The target was the negative regulator of transcription.

Target sequence: MCSNEKARDWHRADVIAGLKKRKLSLSALSRQFGYAPTTLANALERHWPKGEQIIANALETKPEVIWPSRYQAGE

Starting antibody Fv, with the heavy and light chains each numbered sequentially: VH: EVQLVESGGGLVKPGGSLRLSCAASGFDFDFARMHWVRQTPEKRLEWVATITGYPGYSYFPDSVKGRFTISRDNAKNSLYLQMNSLRAEDTAVYYCARGIFYLDGKFIGGMDVWGQGTTVTVSS VL: DIVMTQTPLSLSVTPGQPASISCKSSQRVVYDIGNTYLNWYLQKPGQSPQLLIYYASRRESGVPDRFSGSGSGTDFTLKISRVEAEDVGVYYCMQDLQKPYTFGGGTKVEIK

Predicted complex (target, then binder):
């Protein structure tokens, strides 16, 4: 069984919608940081702390708020 | 070597303005969350401002909101604090600091790198 | 605002003896899950603050293992197992969960 912690992760649609509400996109963020347009979307698929921080900054929150399952509590 | 170097401090009369600069080197400044923190003559530490990496959201405590502006120039690896309508209680040593930062497979919390500070004195 | 209260205000320690500093927050400094946003800094005489401990218990790179942080919720402790002369200065706790970010009032550690 996958951890119940994944049920608390934001759905990728909510990440994308949050960016759109701020007139941003994953591809725009990716280009801003010198990546190919599709690169930052990899953070939605797997743990990539730098990409997660870029997205979290754009959403005005912290990476462990968006992806609790990827970050260990209390340490 | 990671470095932060503040400049622009000085003596200013109440109601005046001053612009502080912080030169950053040795790390990927573009995605770093950056802060200004001041230390009063009584040695209390007070958070003054934060700016995120792109798109650069800014945050302030009520004590300086509306009077101070934080900005960054990523092409120059530089952080700025514009201080307007200065008051005697703004007298402090002002530090720039790097916030949450990824290093060696983990995020380092808190403010892990601080500059040496620049002194602002607001006095009649 | 989250108020950070440190005790004691000052502490005189014989070299080699342990020291313990308390920091209490007026509200929890953790989301329901995730990291505890409680940090410890040391400001040595004439220097800027330096990070010792983040996430309540994680030592920053280069910080000796005689420093340890513990606690959760609202009650936090910094311990120095054997105080050395280089540990003299003012210790501050800080929360960066909730804006405004706030520091404790500081604890001065001296060698007697």
């Amino acid at each position: 069984m996958c951890s119940n912690e994944k049920a608390r992760d934001w759905h990728r649609a909510d990440v994308i919608a949050g960016l759109k509400k701020r007139k941003l996109s994953l591809s725009a963020l990716s280009r801003q940081f010198g990546y190919a347009p599709t690169t930052l979307a990899n953070a939605l698929e797997r743990h990539w702390p730098k990409g997660e921080q870029i997205i979290a900054n754009a959403l005005e929150t912290k990476p462990e708020v968006i992806w609790p399952s990827r970050y260990q509590a209390g340490e | 070597e990671v470095q932060l170097v503040e400049s622009g401090g000085g003596l200013v009369k109440p109601g005046g303005s001053l612009r502080l600069s912080c030169a950053a080197s040795g790390f990927d400044f573009d995605f770093a969350r950056m802060h200004w923190v001041r230390q009063t003559p009584e040695k209390r530490l007070e958070w003054v401002a934060t700016i995120t990496g792109y798109p650069g959201y800014s945050y302030f405590p009520d004590s300086v909101k509306g009077r101070f502006t934080i900005s960054r120039d990523n092409a120059k690896n530089s952080l700025y604090l514009q201080m307007n309508s200065l008051r005697a209680e703004d007298t402090a040593v002002y530090y720039c600091a790097r916030g949450i930062f990824y290093l060696d497979g983990k995020f380092i919390g808190g403010m892990d790198v601080w500059g040496q500070g620049t002194t602002v004195t607001v006095s009649s | 605002d989250i108020v950070m209260t440190q005790t004691p205000l000052s502490l005189s320690v014989t070299p080699g003896q342990p020291a313990s500093i308390s920091c209490k927050s007026s509200q929890r400094v953790v989301y329901d899950i995730g990291n505890t946003y409680l940090n410890w800094y040391l400001q040595k005489p004439g220097q800027s603050p330096q990070l010792l401990i983040y996430y309540a218990s994680r030592r920053e790179s280069g910080v000796p293992d005689r420093f340890s942080g513990s606690g959760s919720g609202t009650d936090f402790t910094l311990k120095i197992s054997r105080v050395e002369a280089e540990d003299v200065g003012v210790y501050y706790c800080m929360q960066d969960l909730q804006k405004p970010y706030t520091f404790g009032g500081g604890t001065k550690v001296e060698i007697k």

All structures and effects on binding described here were computed, and none was tested experimentally.

## Mutant 1: light Y101S

Light Tyr101, in CDR-L3, had no consistent contact with the target. Replacing it with serine was expected to hurt binding, so tyrosine stayed. The mutant could not be placed reliably on the target, leaving no contacts to explain the result. The ring may have supported neighboring loops or the pairing of the chains.

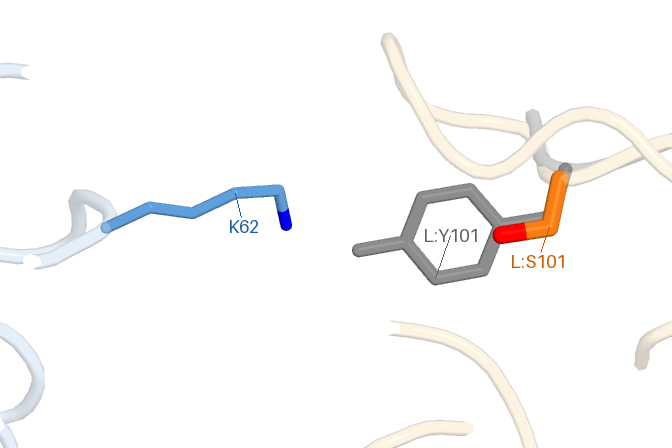
Light Y101S near target Lys62, with the mutant laid onto the earlier pose, the old side chain gray, the new one orange and the target blue. Dashes in these pictures mark polar contacts in a single prediction; only those that persist from model to model count as bonds in the text.

## Mutant 2: heavy F31Y

This change added a hydroxyl to heavy Phe31, a CDR-H1 residue nestled against target Phe33, Lys50, Gln53 and Ile54. It was predicted to hurt and was dropped. No dependable binding arrangement emerged, but a longer, more polar ring might have fitted poorly into this partly hydrophobic patch.

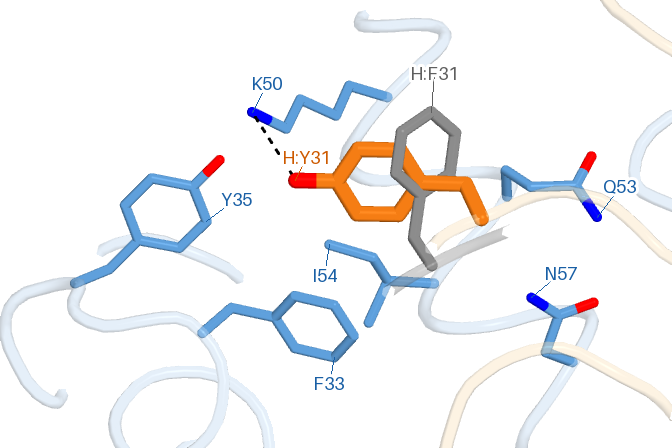
Heavy F31Y among target Phe33, Lys50, Gln53 and Ile54.

## Mutant 3: heavy R33L

Heavy Arg33 in CDR-H1 formed a hydrogen bond with target Asn57. Leucine in its place was expected to hurt, and the starting design remained the best so far. The mutant's position on the target was uncertain. A leucine side chain cannot form hydrogen bonds, so losing the link to target Asn57 was a plausible cause.

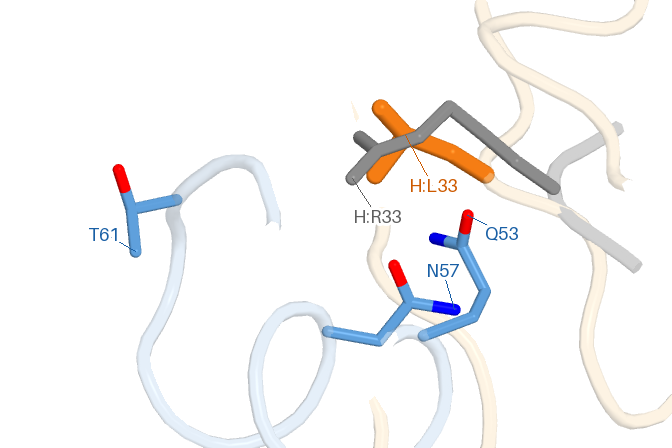
Heavy R33L beside target Gln53, Asn57 and Thr61.

## Mutant 4: heavy Y57F

In CDR-H2, heavy Tyr57 lay against target Ala58 and Glu60 and hydrogen-bonded to the backbone of that alanine. Changing it to phenylalanine was predicted to hurt, so tyrosine was retained. Although the modeled complex was unreliable, these residues differ only by a hydroxyl, which suggested that the hydrogen bond mattered.

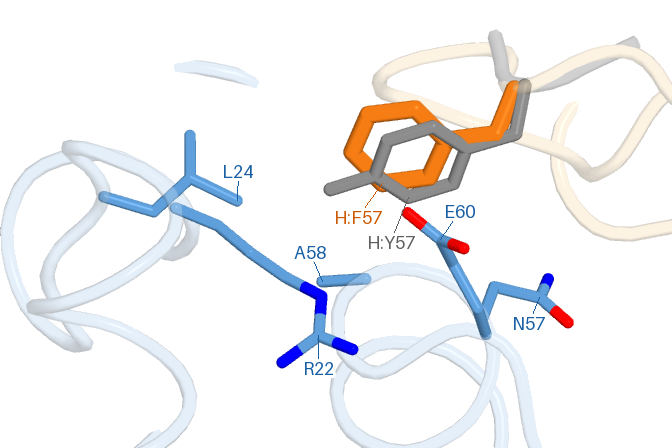
Heavy Y57F near target Asn57, Ala58 and Glu60.

## Mutant 5: heavy R33W and light N35F

Two polar residues became aromatic. Heavy Arg33 had hydrogen-bonded to target Asn57, and light Asn35, in CDR-L1, to target Glu64. Together the changes were expected to help greatly, and this mutant became the best design so far.

Heavy Trp33 preserved the bond to target Asn57 while resting against Glu60, Thr61 and Lys62. Light Phe35 traded its hydrogen bond for packing against target Glu64, Pro68, Tyr71 and Ala73. Heavy Phe101 also gained contact with target Gln53, Lys62 and Pro63, whereas heavy Phe31, Thr52 and Phe107 lost their packing against target Gln53, Asn57 and Pro49, respectively. The broad rings probably covered the target more fully, but neither change could be credited alone.

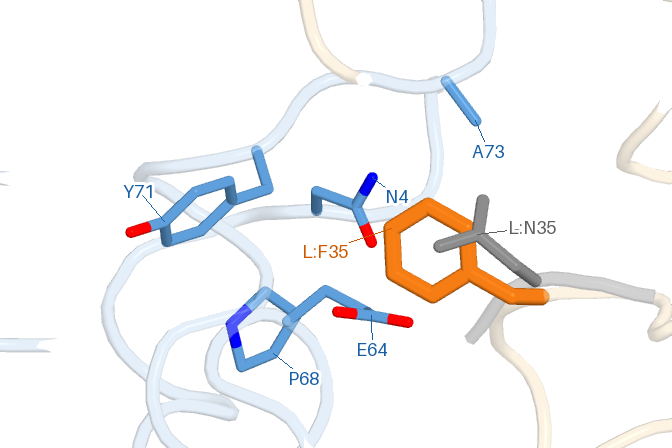
Light N35F near target Glu64, Pro68, Tyr71 and Ala73, with the old binder laid onto the new pose.

## Mutant 6: light I33N

Light Ile33 in CDR-L1 touched target Arg8 in the best design so far. Asparagine there left predicted binding about the same and was not adopted. It hydrogen-bonded to the backbone of target Glu64 and met Pro68. The backbone of light Asp32 also bonded to target Arg8, while light Arg58 lost contact with target Ala73. These gains and losses may have canceled out.

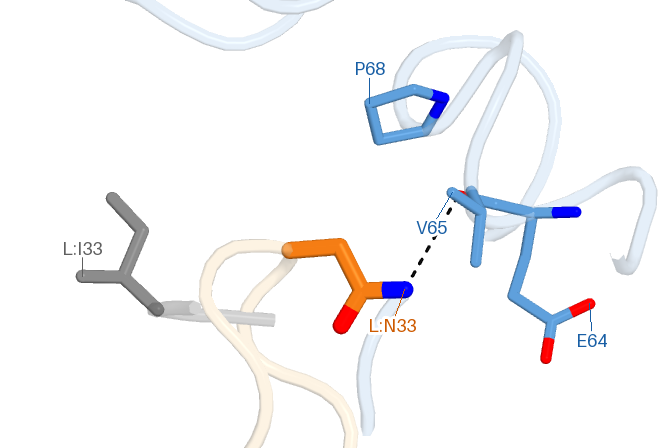
Light I33N near target Glu64, Val65 and Pro68, with the old binder laid onto the new pose.

## Mutant 7: heavy F101I

Heavy Phe101 in CDR-H3 sat against target Gln53, Lys62 and Pro63. A switch to isoleucine was expected to hurt, and the ring was kept.

Isoleucine made no lasting target contact, and heavy Trp33 parted from target Lys62. Elsewhere, heavy Ile100 met target Lys62, heavy Phe107 met target Pro63, and light Asp32 formed a salt bridge with target Arg8. These adjustments apparently could not make up for the reach of the aromatic ring.

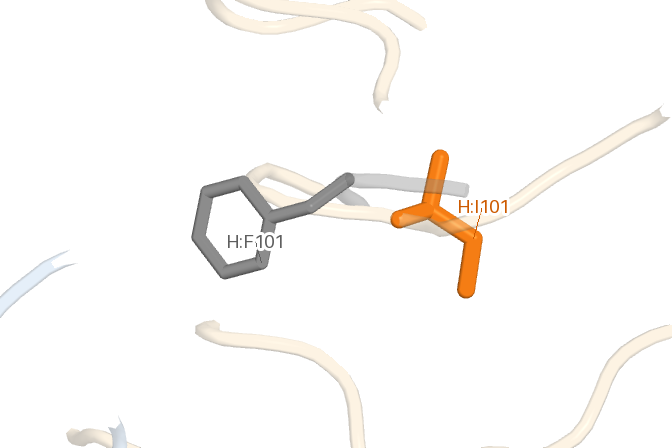
Heavy F101I, with the old binder laid onto the new pose and no target residue close enough to be drawn.

## Mutant 8: heavy D28E and G53S

This mutant lengthened heavy Asp28 in CDR-H1, which formed a salt bridge with target Lys50, and added a side chain to heavy Gly53 in CDR-H2, which only grazed target Asn57. The pair was predicted to hurt severely and was discarded.

No trustworthy placement on the target was found. Glutamate might have disturbed the salt bridge's geometry, or serine might have crowded a loop suited to glycine, but their effects could not be separated.

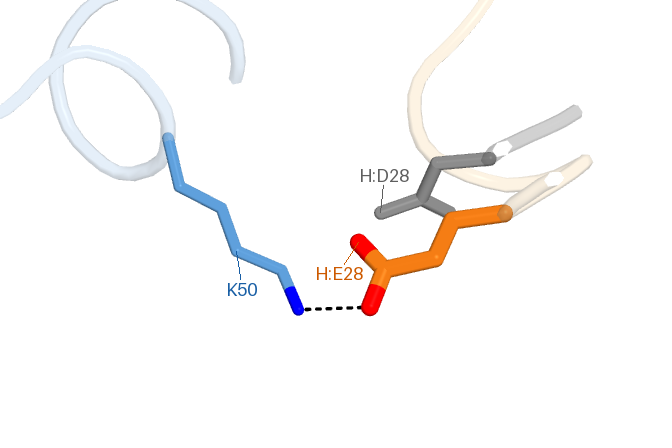
Heavy D28E beside target Lys50.

## Mutant 9: heavy F31I

At this stage heavy Phe31 touched target Phe33, Lys50 and Ile54, and its backbone hydrogen-bonded to target Asn57. Isoleucine was expected to help and was carried forward in the new best design so far.

It kept the backbone bond and the contacts with target Phe33 and Lys50, and touched Gln53 instead of Ile54. Heavy Phe101 lost its packing against target Gln53 and Lys62 in this comparison, so contacts alone did not explain the gain. Given the tyrosine result, the site may have preferred a compact, nonpolar side chain.

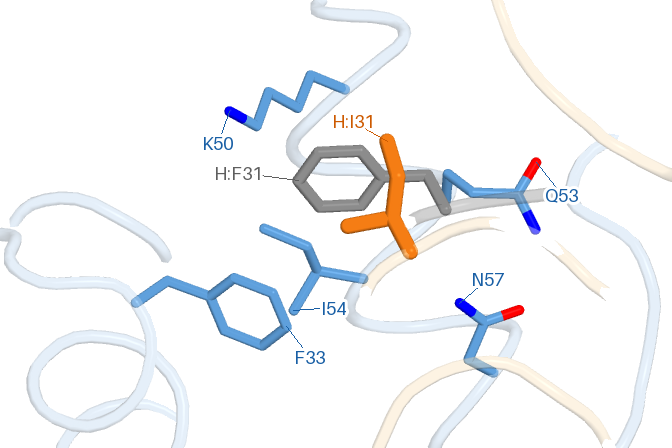
Heavy F31I among target Phe33, Lys50, Gln53, Ile54 and Asn57.

## Mutant 10: light I33N

Light Ile33, still resting on target Arg8, was changed to asparagine in the design carrying heavy Ile31. The change was predicted to help, making this the best design so far.

Light Asn33 again bonded to the backbone of target Glu64 and touched Pro68, this time without the accompanying shifts at light Asp32 and Arg58. An amide suits an exposed stretch of backbone, but its contacts matched those in mutant 6 and did not explain the different outcome. Its value may have depended on the surrounding design.

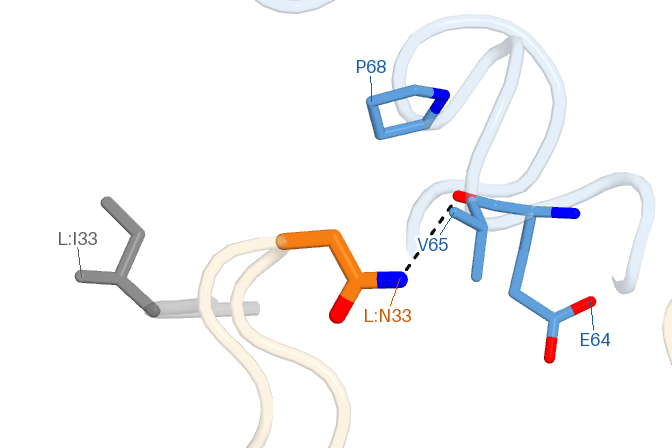
Light I33N beside target Glu64, Val65 and Pro68, with the old binder superimposed on the new pose.

## Mutant 11: heavy D30M

Heavy Asp30 in CDR-H1 leaned on target Phe33. Methionine was expected neither to help nor to hurt, so aspartate stayed. The longer side chain reached target Gln32 as well as Phe33, but the extra contact may have been too modest to repay the cost of restraining a flexible residue.

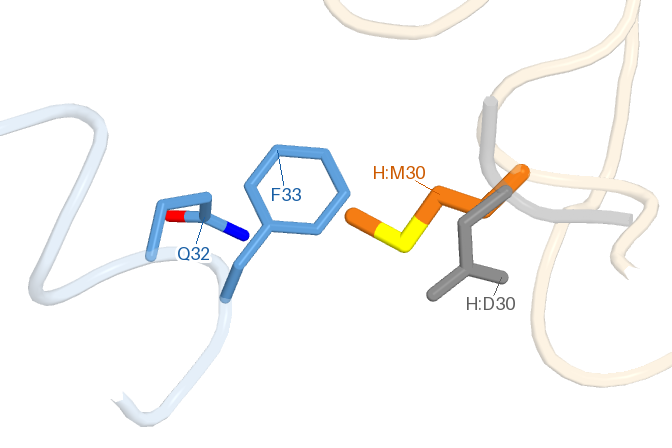
Heavy D30M next to target Gln32 and Phe33.

## Mutant 12: heavy W33S

Serine replaced heavy Trp33, which hydrogen-bonded to target Asn57 and lay across Thr61 and Lys62. This was predicted to hurt a great deal, and tryptophan was retained.

Serine only brushed target Asn57. Although it can form hydrogen bonds, it was probably too short to do so here or to replace the ring's packing. Alongside arginine and leucine, it suggested that the position needed both reach and a hydrogen-bond donor.

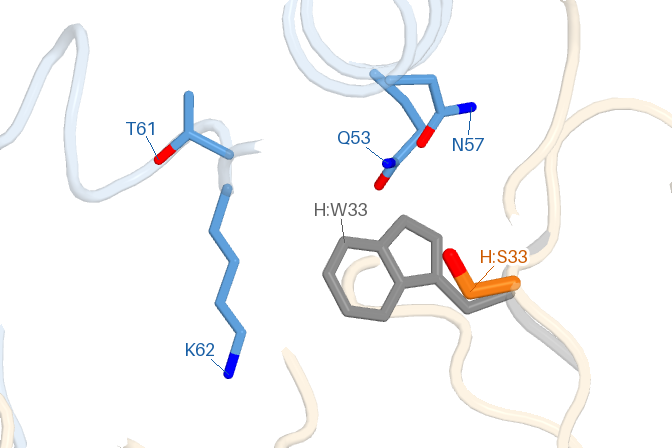
Heavy W33S near target Gln53, Asn57, Thr61 and Lys62.

## Mutant 13: heavy D30Y

Heavy Asp30, in contact with target Phe33, was changed to tyrosine. The substitution was expected to hurt and was left out. Tyrosine still touched target Phe33, but neighboring heavy Ile31 no longer did. The rigid ring may have displaced a useful contact that aspartate and flexible methionine left intact.

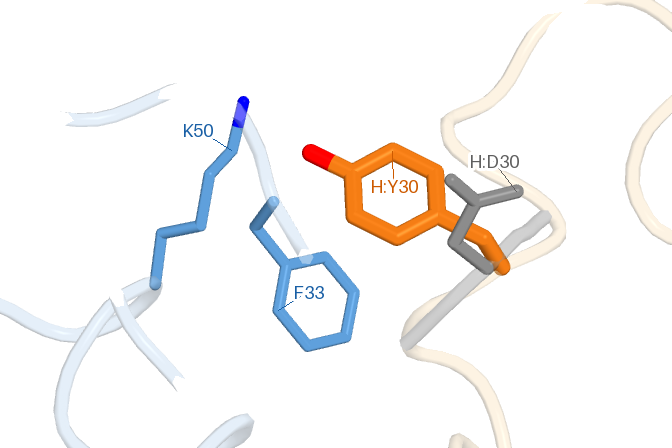
Heavy D30Y near target Phe33 and Lys50.

## Mutant 14: light F35Y

Light Phe35 now lay against target Glu64, Tyr71 and Gln72. Adding a hydroxyl was predicted to hurt, so phenylalanine remained.

Tyrosine touched target Glu64 and Ala73 and hydrogen-bonded to the backbone of Tyr71, but gave up the packing against Tyr71 and Gln72. A hydroxyl must shed water to bond within an interface, and the new bond probably did not cover both that cost and the altered fit.

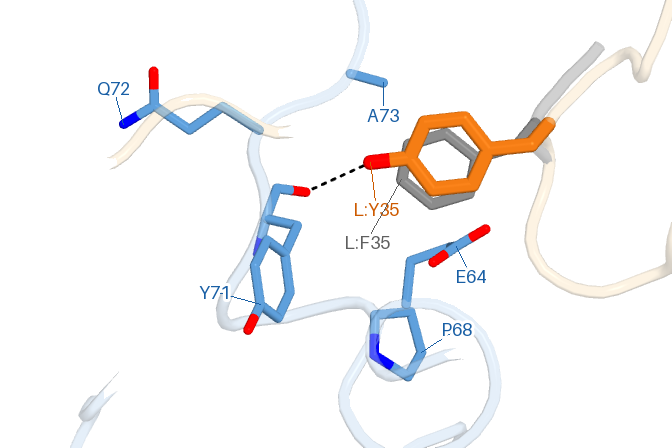
Light F35Y among target Glu64, Tyr71, Gln72 and Ala73.

## Mutant 15: heavy D30M and light D32S

Two acidic residues were replaced: heavy Asp30, which touched target Phe33, and light Asp32 in CDR-L1, which had no stable partner on the target. Predicted binding was essentially unchanged, and neither change was kept.

Heavy Met30 again met target Gln32 and Phe33, while the backbone of light Ser32 hydrogen-bonded to target Arg8. Since methionine alone had been neutral, serine seemed to add little.

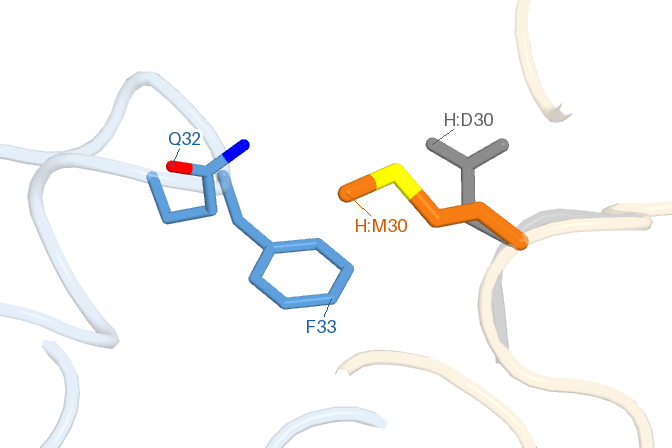
Heavy D30M beside target Gln32 and Phe33.

## Mutant 16: heavy T52N and Y57N

Both changes put asparagine into CDR-H2. Heavy Thr52 had scarcely reached target Asn57, whereas heavy Tyr57 had bonded to the backbone of target Ala58 and rested on Ala58 and Glu60. The combination was expected to hurt badly and was set aside.

Heavy Asn52 bonded to the backbone of target Asn57, but the asparagine at heavy position 57 retained only the contact with target Glu60. Heavy Trp33 also shifted from target Lys62 to Glu60. Losing tyrosine's hold on target Ala58 was a likely contributor, consistent with mutant 4, though heavy T52N may have shared the blame.

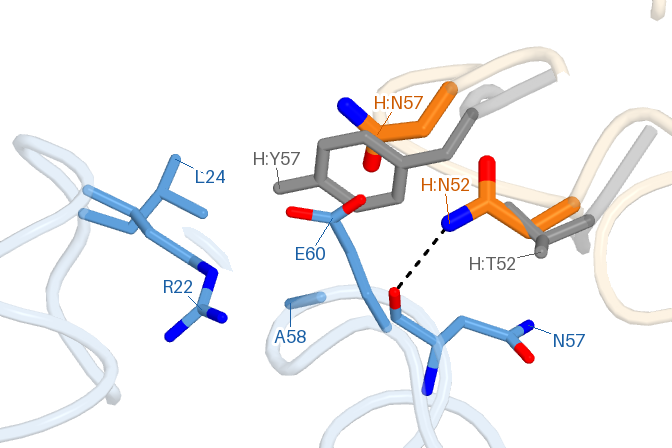
Heavy Y57N and T52N near target Asn57, Ala58 and Glu60.

## Mutant 17: heavy Y102K

Heavy Tyr102 in CDR-H3 rested against target Pro49. Lysine at this position was predicted to hurt and was not taken up. It made only glancing contact with the proline, probably because a flexible, charged chain was a poor substitute for a flat aromatic face against that nonpolar ring.

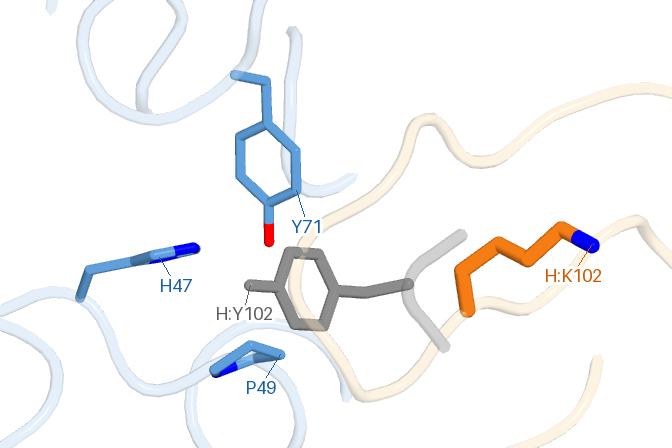
Heavy Y102K near target His47, Pro49 and Tyr71.

## The final design

Mutant 10 was the best overall, carrying heavy F31I and R33W with light I33N and N35F. Together these changes were expected to help binding greatly relative to the start.

Final sequence: VH: EVQLVESGGGLVKPGGSLRLSCAASGFDFDIAWMHWVRQTPEKRLEWVATITGYPGYSYFPDSVKGRFTISRDNAKNSLYLQMNSLRAEDTAVYYCARGIFYLDGKFIGGMDVWGQGTTVTVSS VL: DIVMTQTPLSLSVTPGQPASISCKSSQRVVYDNGFTYLNWYLQKPGQSPQLLIYYASRRESGVPDRFSGSGSGTDFTLKISRVEAEDVGVYYCMQDLQKPYTFGGGTKVEIK

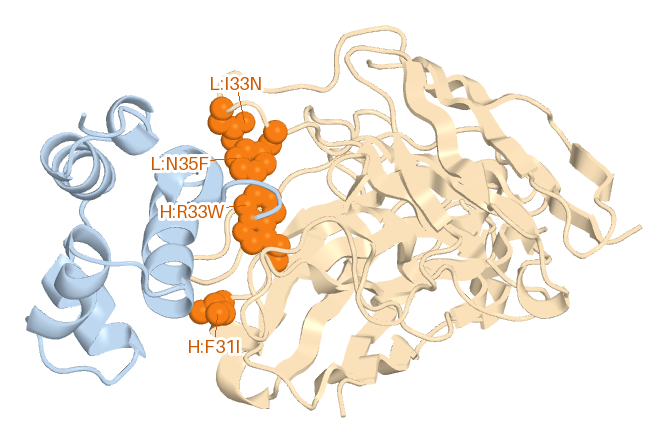
The whole final complex, with the target pale blue, the binder pale orange and the side chains that differ from the start as orange spheres.

## What the predictions favored

The predictions favored aromatic side chains along the target surface from Pro49 to Pro63. Heavy position 33 did best with tryptophan, which combined a hydrogen bond to target Asn57 with packing against the Thr61 and Lys62 loop. Heavy Tyr57 offered a hydroxyl to the backbone of target Ala58, and heavy Tyr102 covered target Pro49. Heavy Phe101 lay against target Gln53, Lys62 and Pro63 in the final model.

Against the helical patch around target Phe33 and Lys50, the preference was for compact, nonpolar isoleucine at heavy position 31, with heavy Asp28 retaining its salt bridge to the lysine. Around target Glu64 to Gln72, it was for phenylalanine at light position 35 and, once heavy Ile31 was present, a backbone-bonding asparagine at light position 33.

The predictions argued against adding hydroxyls to the rings at heavy position 31 or light position 35, placing tyrosine at heavy position 30, and making the paired changes at heavy positions 28 and 53 or 52 and 57. They also disfavored shrinking heavy Trp33, Tyr57, Phe101 or Tyr102, or even light Tyr101, which had no consistent target contact. An extra contact or hydrogen bond was not enough by itself to improve predicted binding, especially when it displaced existing packing.